How does a binder grip a surface where exposed tryptophans sit among charged side chains? This site on a kinase poses that problem. Its aromatic rings offer broad nonpolar faces, but covering the acids and bases beside them strips away water, a cost that polar partners usually have to repay. Our binder is a nanobody, whose framework carries the loops CDR1, CDR2 and CDR3. All the structures and binding effects here are computed predictions, not measurements.

The target sequence is: MSQSQRFGAQHPQAAGPDAGHHPRAATLLLMVGLPGAGKTTRAKELAATHRALRLTPDHWMIPLFGDSTADGRRWVLEGRLISVALQALRLGTSVVLDYGLWSRDERSALRWLARSVGASCQVVYLPVDRDVQLARIAHRQETTPHQTFPMSEADLDAWREQFQVPDAAELDGGEIPTPPPGWPGWQEWAVDTWPSCTDS

The starting nanobody is: QVKLQQSGGGLVQPGGSLRLSCAASESISNVKKMGWYRQAPGNQRELVATINLAGRERYADSVKGRFTISRDNAKNTVYLQMNNLEPGDTAVYYCNLKLWYYEYARMTYWGQGTQVTVSS

Predicted complex (target, then binder):
């Protein structure tokens, strides 16, 4: 027999992470890799397999703004697509987020956000060897030069230095680290990083 | 590719003011987030202030009300105005820029560091 509820003792944070799990809970799939790693091909396969909504900012930038760089509007779009992703996850629809996600903090924030709406999160890391990456980029420059950004070997080396390879906890869906010092939580960090990720 | 040149540090007495500058070699109009961090000897680098793409400023509790971050897109420069300085503000200050670069390249750039020393 259920006990009577204690009304005035309810906590306002009962809807935080782990609000509940469905037997077939939706999954947020984060595509992680350097340019030339094959993220788009893998993202299409995962979207088909998971019956997932695939969100790729590049597919929105040109139709919306005529330009893939749009003077900072990419960050605004990323936040809006995160909002769409969270809505889809709450409805039970899986999402493939094809953002690149080079930093551990970005991935941690998104892992936290997925859990906060009752979804699971899978980091899908696509490594690419330096020589393979160079060959693929050289091939793109040769065959579709107007569709690619010119890149030097120095650019590629700088990218590899900046890229934070997912660790075992990220790959296995393990513990999410605490946010950087000075941040009370991942929600506040995410809203600061993508201000448009909320509907308010 | 982007180079950050810092200036404006130095020695001041408690209660004094300094303005730190961080000039970027390229346009900052498309920068996702800019910030100032500091590192005292023996400590981890800590956040001081950020300004995001929407213009929202954030400050560490220890500097709130005393420090102001601002940007000047025409000069490709971010500033940290530091007022009512305390000995606890003594540190090397670093500026930081986060920007989107071609496709999924998410680059973070750091300035060279500027010493700020607050002592009588």
């Amino acid at each position: 027999m259920s006990q009577s509820q204690r009304f005035g003792a309810q906590h306002p944070q009962a809807a935080g992470p782990d609000a509940g799990h469905h037997p077939r809970a939706a999954t947020l799939l984060l595509m992680v890799g350097l340019p030339g790693a094959g993220k788009t091909t893998r993202a299409k396969e995962l979207a088909a397999t998971h019956r997932a909504l695939r969100l790729t900012p590049d597919h929105w930038m040109i139709p919306l703004f005529g330009d893939s760089t749009a003077d900072g509007r990419r960050w605004v779009l990323e936040g809006r697509l995160i909002s769409v992703a969270l809505q889809a996850l709450r409805l039970g629809t899986s999402v493939v987020l094809d953002y690149g996600l080079w930093s551990r903090d970005e991935r941690s924030a998104l892992r936290w956000l997925a859990r906060s709406v009752g979804a699971s999160c899978q980091v899908v890391y696509l490594p690419v060897d330096r020589d393979v990456q160079l060959a693929r980029i050289a091939h793109r420059q040769e065959t579709t030069p107007h569709q690619t950004f010119p890149m030097s070997e120095a650019d590629l080396d700088a990218w590899r230095e900046q890229f934070q390879v997912p660790d075992a906890a990220e790959l296995d869906g393990g513990e999410i680290p605490t946010p950087p010092p000075g941040w009370p939580g991942w929600q506040e960090w995410a809203v600061d990083t993508w201000p448009s990720c909320t509907d308010s | 590719q982007v180079k950050l040149q810092q200036s404006g540090g130095g020695l001041v007495q408690p209660g004094g003011s300094l303005r730190l500058s961080c000039a970027a070699s390229e346009s900052i109009s498309n920068v996702k987030k800019m910030g100032w961090y500091r590192q005292a000897p023996g400590n981890q680098r800590e956040l001081v202030a950020t300004i995001n793409l929407a213009g929202r400023e954030r400050y560490a509790d220890s500097v709130k009300g005393r420090f102001t971050i601002s940007r000047d897109n025409a000069k490709n420069t971010v500033y940290l105005q530091m007022n009512n300085l305390e000995p606890g503000d003594t540190a090397v200050y670093y500026c930081n820029l986060k920007l989107w670069y071609y496709e999924y390249a998410r680059m973070t750039y750091w300035g060279q560091g500027t010493q700020v020393t607050v002592s009588s």

Numbering runs sequentially along each chain, not by an antibody scheme. Each variant is built on, and compared with, the best so far, which we call the working design.

## A54V/T108N

Which is predicted to bind more tightly, A54V/T108N or the starting design? Neither; they look equivalent, so we keep the start. In CDR2, valine rests against target P195 just as alanine does. CDR3 position 108 hydrogen-bonds to target Q162 through its backbone, which asparagine supplies as well as threonine.

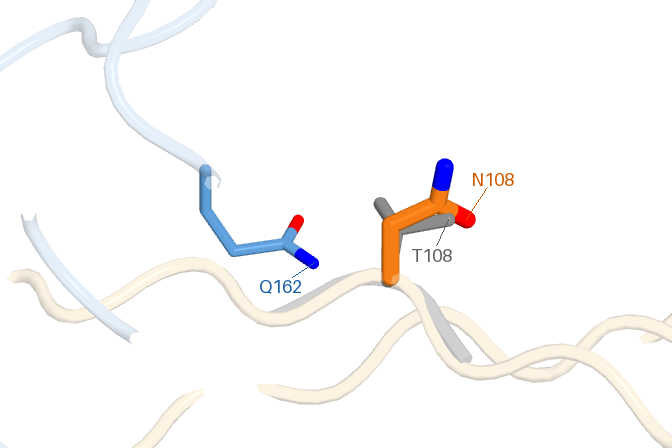
T108N is shown beside target Q162, with the old side chain gray, the new one orange and the target blue. These views use one predicted model apiece and draw its polar contacts as dashes; the text counts only contacts that most of the models share.

## N52S/R106T

How would you rate N52S/R106T? Neutral, by prediction, and we leave it behind. In CDR2, serine trades a hydrogen bond to the backbone of target D192 for contact with target W75. In CDR3, R106 covers target W75 and W102 and forms salt bridges with target E78 and E106, whereas threonine only hydrogen-bonds to E106. The arginine may be worth less than its contacts suggest, or the substitutions may offset each other.

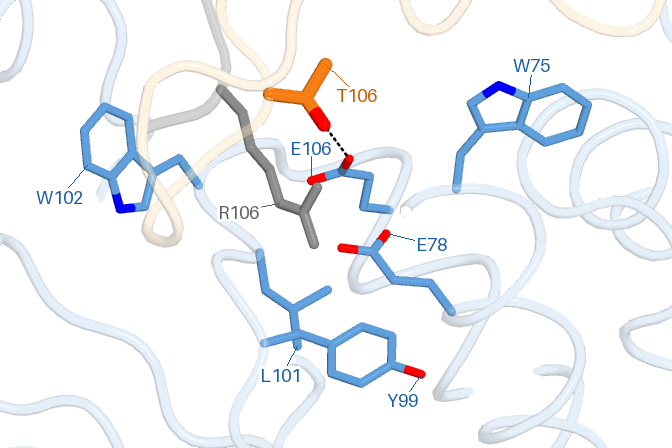
R106T is shown among target W75, E78, W102 and E106.

## N52P

Should we expect N52P to boost binding? No, expect a decline, so asparagine stays. Proline has no hydrogen-bond donor for the backbone of target D192 and finds no lasting contact. Binder K32, K33 and L53 also lose interactions, suggesting that the rigid ring disturbs its surroundings.

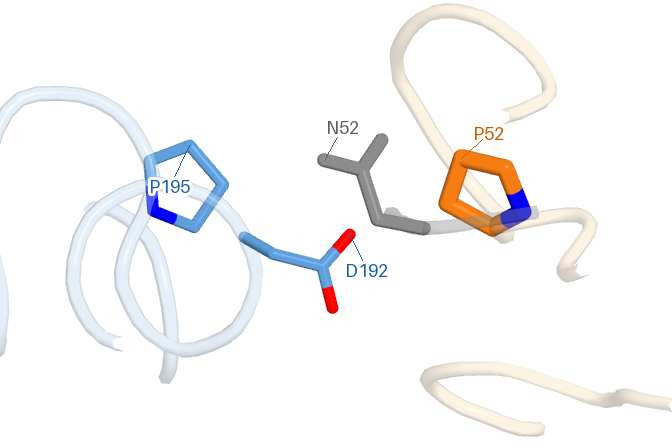
N52P is shown near target D192 and P195.

## Y101S

Would Y101S hurt how the nanobody sticks? No, it is actually predicted to help, and it enters the working design. This CDR3 tyrosine only grazes target F149, and serine makes no persistent contact. The gain belongs to this substitution alone, but the contacts do not explain it.

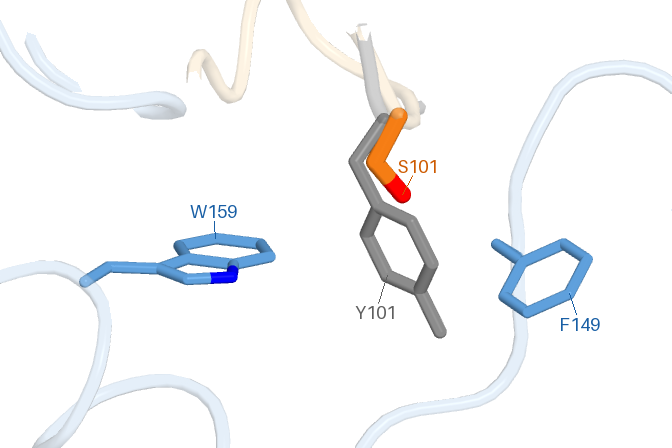
Y101S is shown with target F149 and W159.

## K32Y/K33L/L53I/T108Y

Set K32Y/K33L/L53I/T108Y beside the working design: which has the tighter modelled binding? They look alike, so nothing is carried forward. In CDR1, the lysines' salt bridges to target E106 and D192 disappear, though Y32 still covers target W75 and T193. CDR2 position 53 exchanges target W75 for G72, and binder Y108 adds a hydrogen bond to target S103. Gains and losses may cancel.

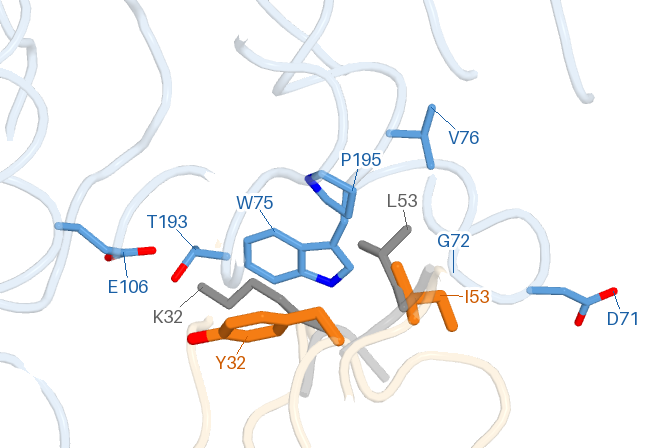
K32Y and L53I are shown with target G72, W75, E106, T193 and P195.

## L53S/Y104V

What is your verdict on L53S/Y104V? Most likely neutral for predicted binding, and the working design stands. Binder S53 still meets target W75 but no longer P195. In CDR3, V104 replaces hydrogen bonds to target D58 and W102 with nonpolar contacts to target P35, F149 and W159, plausibly an even trade.

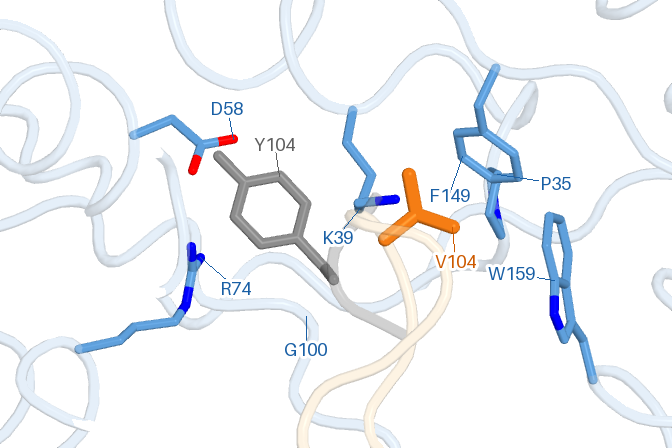
Y104V is shown among target P35, D58, F149 and W159.

## S29P/R106L

Is S29P/R106L likely to strengthen binding? No, a decline is predicted, and we drop both. CDR1 position 29 loses its light touch on target D71 and G72. Binder L106 lies against target E106 but can replace none of arginine's polar bonds, and the nanobody shifts on the site. Covering an acid without bonding to it may be costly, though the proline could also be responsible.

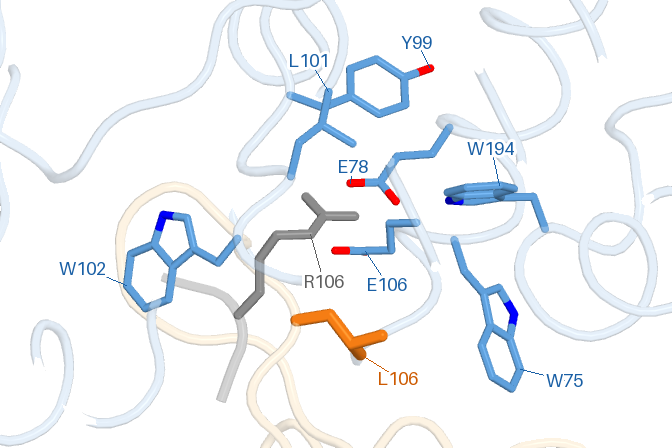
R106L is shown with target W75, E78, W102 and E106.

## K32I/R106T

Would K32I/R106T weaken the grip? No, the prediction is that it helps, and both join the working design. Both positions give up salt bridges, yet both still touch target W75, and binder T106 hydrogen-bonds to target E106, as leucine cannot. Removing arginine also takes a positive charge away from target R74. Less repulsion and less buried charge may explain the gain, but R106T was neutral alongside N52S, so neither substitution earns sole credit.

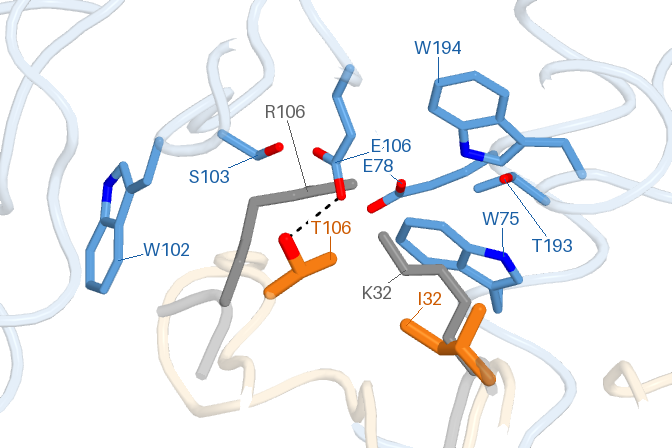
K32I and R106T are shown with target W75, E78, E106 and T193.

## K33R/W100Y/Y104V/M107L

Which is expected to hold more tightly, K33R/W100Y/Y104V/M107L or the working design? The variant, which now takes over. Binder R33 preserves lysine's bonds to target D192 and T193 and also reaches target W183. In CDR3, Y100 stays on target W75 while trading T69 for R74, L107 adds target W159 to W102 and Q162, and V104 surrenders the hydrogen bond to target D58. Fuller coverage of the tryptophans may help, though we cannot separate the contributions.

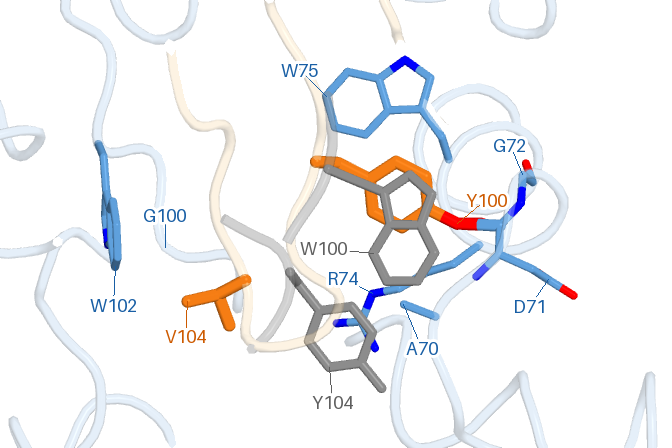
W100Y and Y104V are shown near target R74, W75 and W102.

## N52E

How does N52E rate? Harmful, and by a large predicted margin, so we discard it. Binder N52 hydrogen-bonds to both the backbone and the side chain of target D192. Glutamate loses those bonds and puts a negative charge beside that acid. Repulsion probably explains why the nanobody shifts, losing contacts with target T193 and P195.

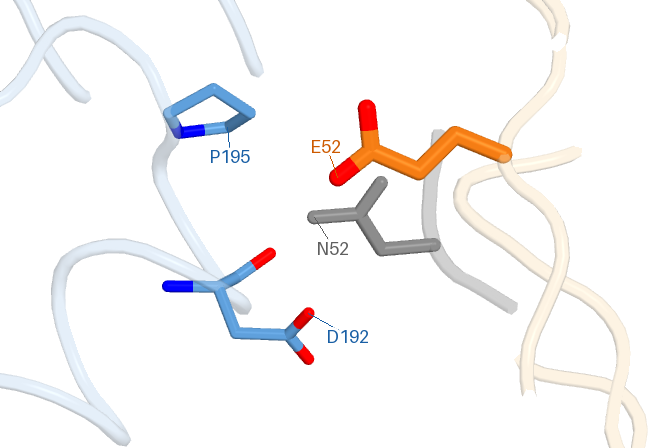
N52E is shown beside target D192 and P195.

## Y100L/Y109E

Should we expect a boost from Y100L/Y109E? No, binding is predicted to fall, and neither is kept. Leucine meets target R74 and W75 as tyrosine does, and CDR3 position 109 only brushes target Q162 either way. Nearby, binder Y102 leaves target T69 and R74 for W159, so the cost may lie in a rearranged loop.

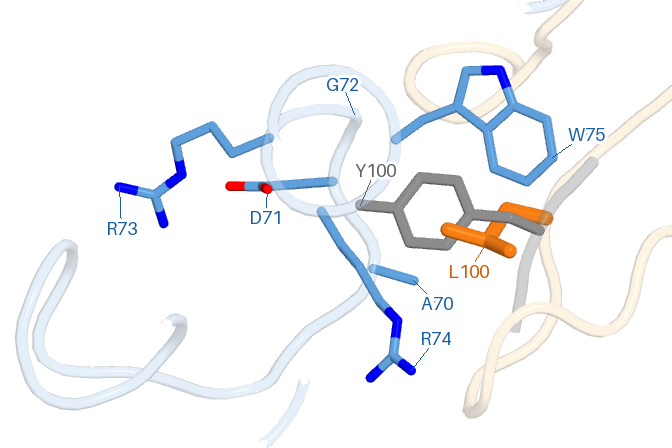
Y100L is shown against target G72, R74 and W75.

## Y109I

Would Y109I hurt on its own? Yes, it is predicted to, so tyrosine remains. Isoleucine loses only a glancing contact with target Q162, while binder K98 and Y102 ease away from target E106 and T69, respectively. Direct contacts explain little here; perhaps the tyrosine supports the shape of CDR3.

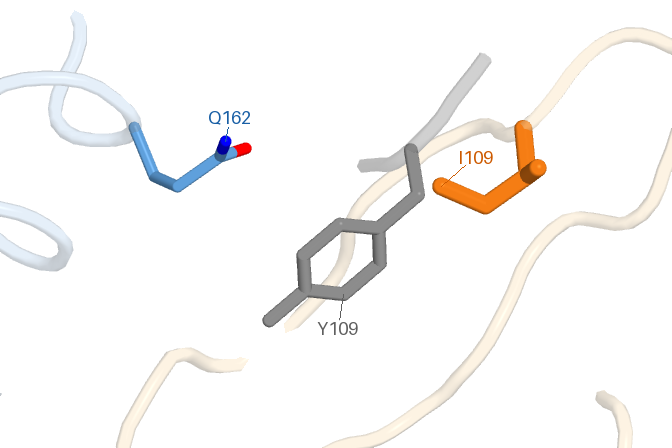
Y109I is shown near target Q162.

## R33I

Between R33I and the working design, which has the stronger computed binding? Neither stands out, and we retain arginine. Isoleucine touches target D192 but forfeits the salt bridge to it and the hydrogen bond to target T193. Neighbours may compensate: binder R58 now pairs with that aspartate, and binder L47 and T50 settle against target W183.

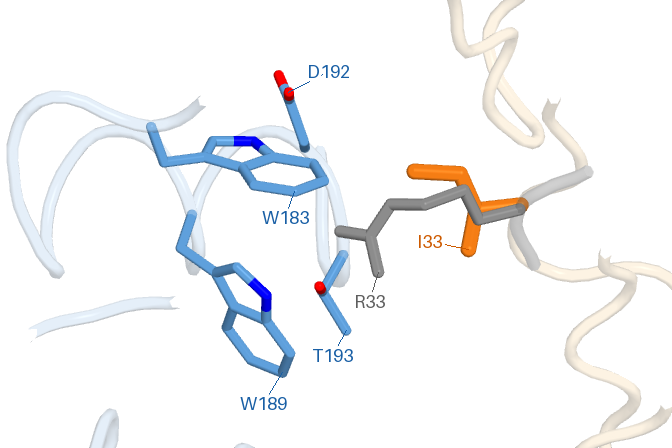
R33I is shown with target W183, W189, D192 and T193.

## A54V/K98W

How would you judge A54V/K98W? Beneficial, the prediction says, and it becomes the working design. In CDR3, tryptophan gives up lysine's salt bridge with target E106 but stays against that residue and extends to target W189 and T193. Binder V54 keeps the contact with target P195. Since A54V was neutral alongside T108N, the broad new ring is the likelier cause, although it is not tested alone.

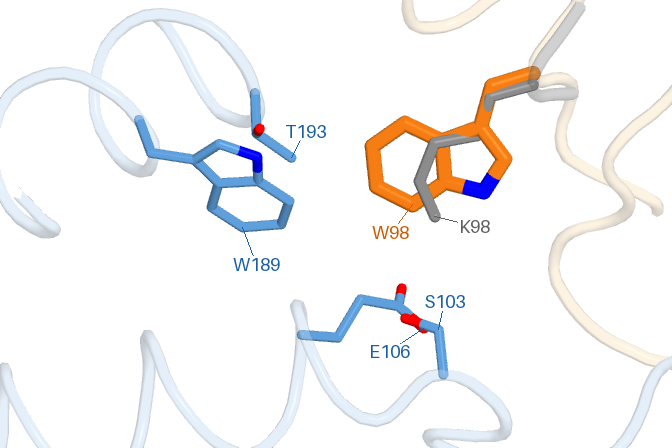
K98W is shown among target S103, E106, W189 and T193.

## A105G

Can we expect A105G to improve binding? No, expect no change, and alanine stays. Without its methyl group, this CDR3 residue hardly reaches target W102. Binder V104 gains a backbone hydrogen bond to that same residue, which may make up the difference.

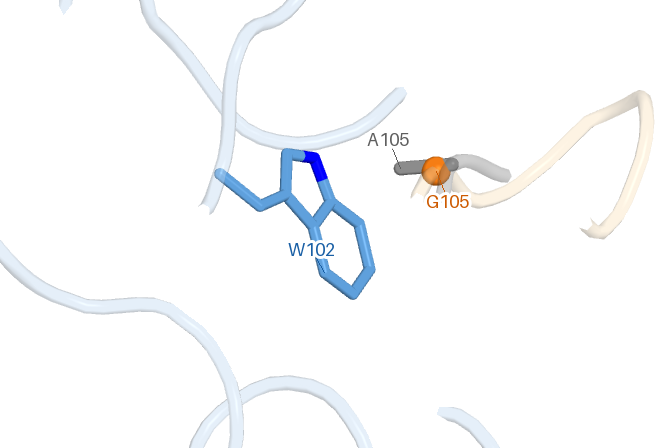
A105G is shown beside target W102.

## E103S/A105G

Would E103S/A105G loosen the nanobody's hold? No, no real effect is predicted, and the working design is unchanged. In CDR3, serine rests on target F149 as glutamate does, suggesting that the charge is dispensable. Glycine again draws back from target W102 while binder V104 gains its backbone bond.

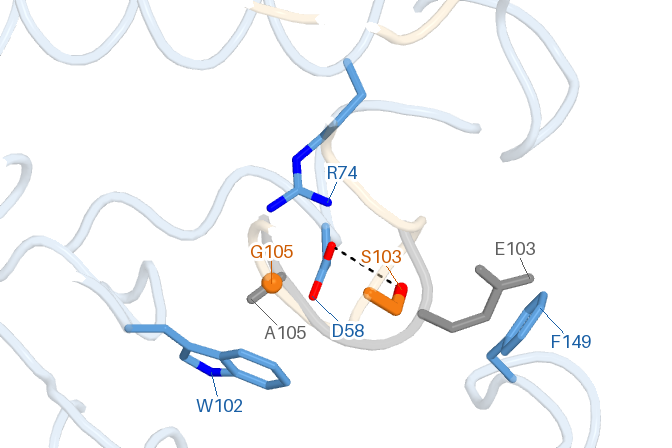
E103S and A105G are shown with target D58, R74, W102 and F149.

## L53S/A105G

Which is predicted to bind better, L53S/A105G or the working design? They look equivalent, so we adopt neither substitution. Serine keeps leucine's contact with target W75, and glycine only skims target W102. With L53S tolerated in different pairings, position 53 seems not to need a large nonpolar side chain.

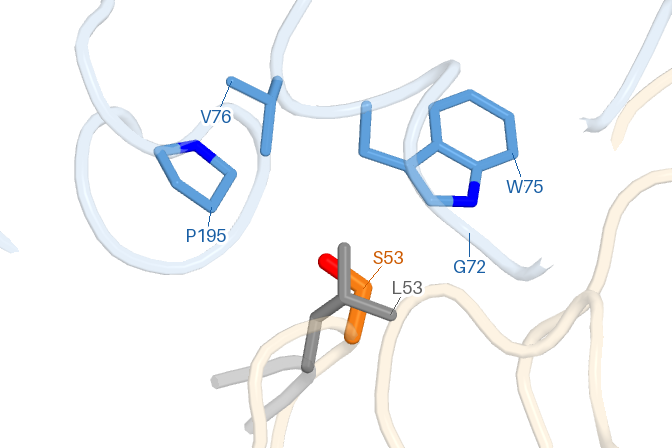
L53S is shown near target G72, W75, V76 and P195.

## What the site asks of a binder

The best design overall carries K32I/K33R/A54V/K98W/W100Y/Y101S/Y104V/R106T/M107L. It is predicted to bind far better than the start, and its interface is modelled with confidence.

Its sequence is: QVKLQQSGGGLVQPGGSLRLSCAASESISNVIRMGWYRQAPGNQRELVATINLVGRERYADSVKGRFTISRDNAKNTVYLQMNNLEPGDTAVYYCNLWLYSYEVATLTYWGQGTQVTVSS

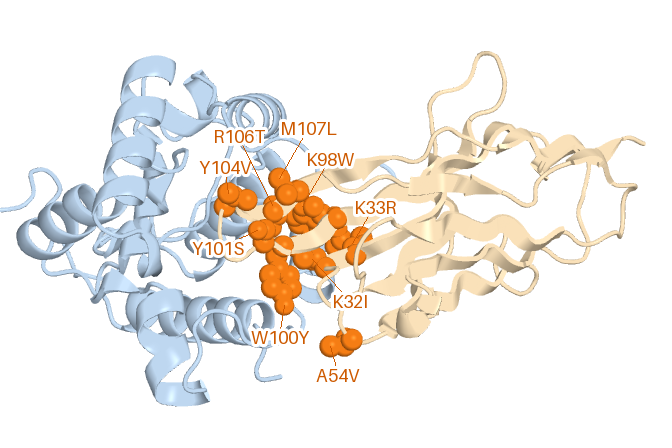
The final complex is shown with the target pale blue, the binder pale orange and the side chains that differ from the start as orange spheres.

So what does this target want? The predictions favor nonpolar and aromatic side chains on its tryptophans: binder I32 and Y100 on target W75, binder W98 on target W189, and binder V104 and L107 on target W102 and W159. These arrive in combined substitutions, so the pattern is firmer than any single assignment.

Beside the acids, the predictions favor suitable polar partners without always requiring salt bridges. Binder T106 offers target E106 a small, neutral hydrogen-bond donor, and binder N52 does the same for target D192. Binder R33 also pairs with that aspartate, though isoleucine is tolerated. Binder positions 53, 103 and 105 accept smaller residues, while serine at 101 and tyrosine at 109 are preferred despite little direct contact.

Above all, the predictions advise against glutamate at binder position 52, next to target D192. They also disfavor proline there, the S29P/R106L combination, and replacing binder Y109.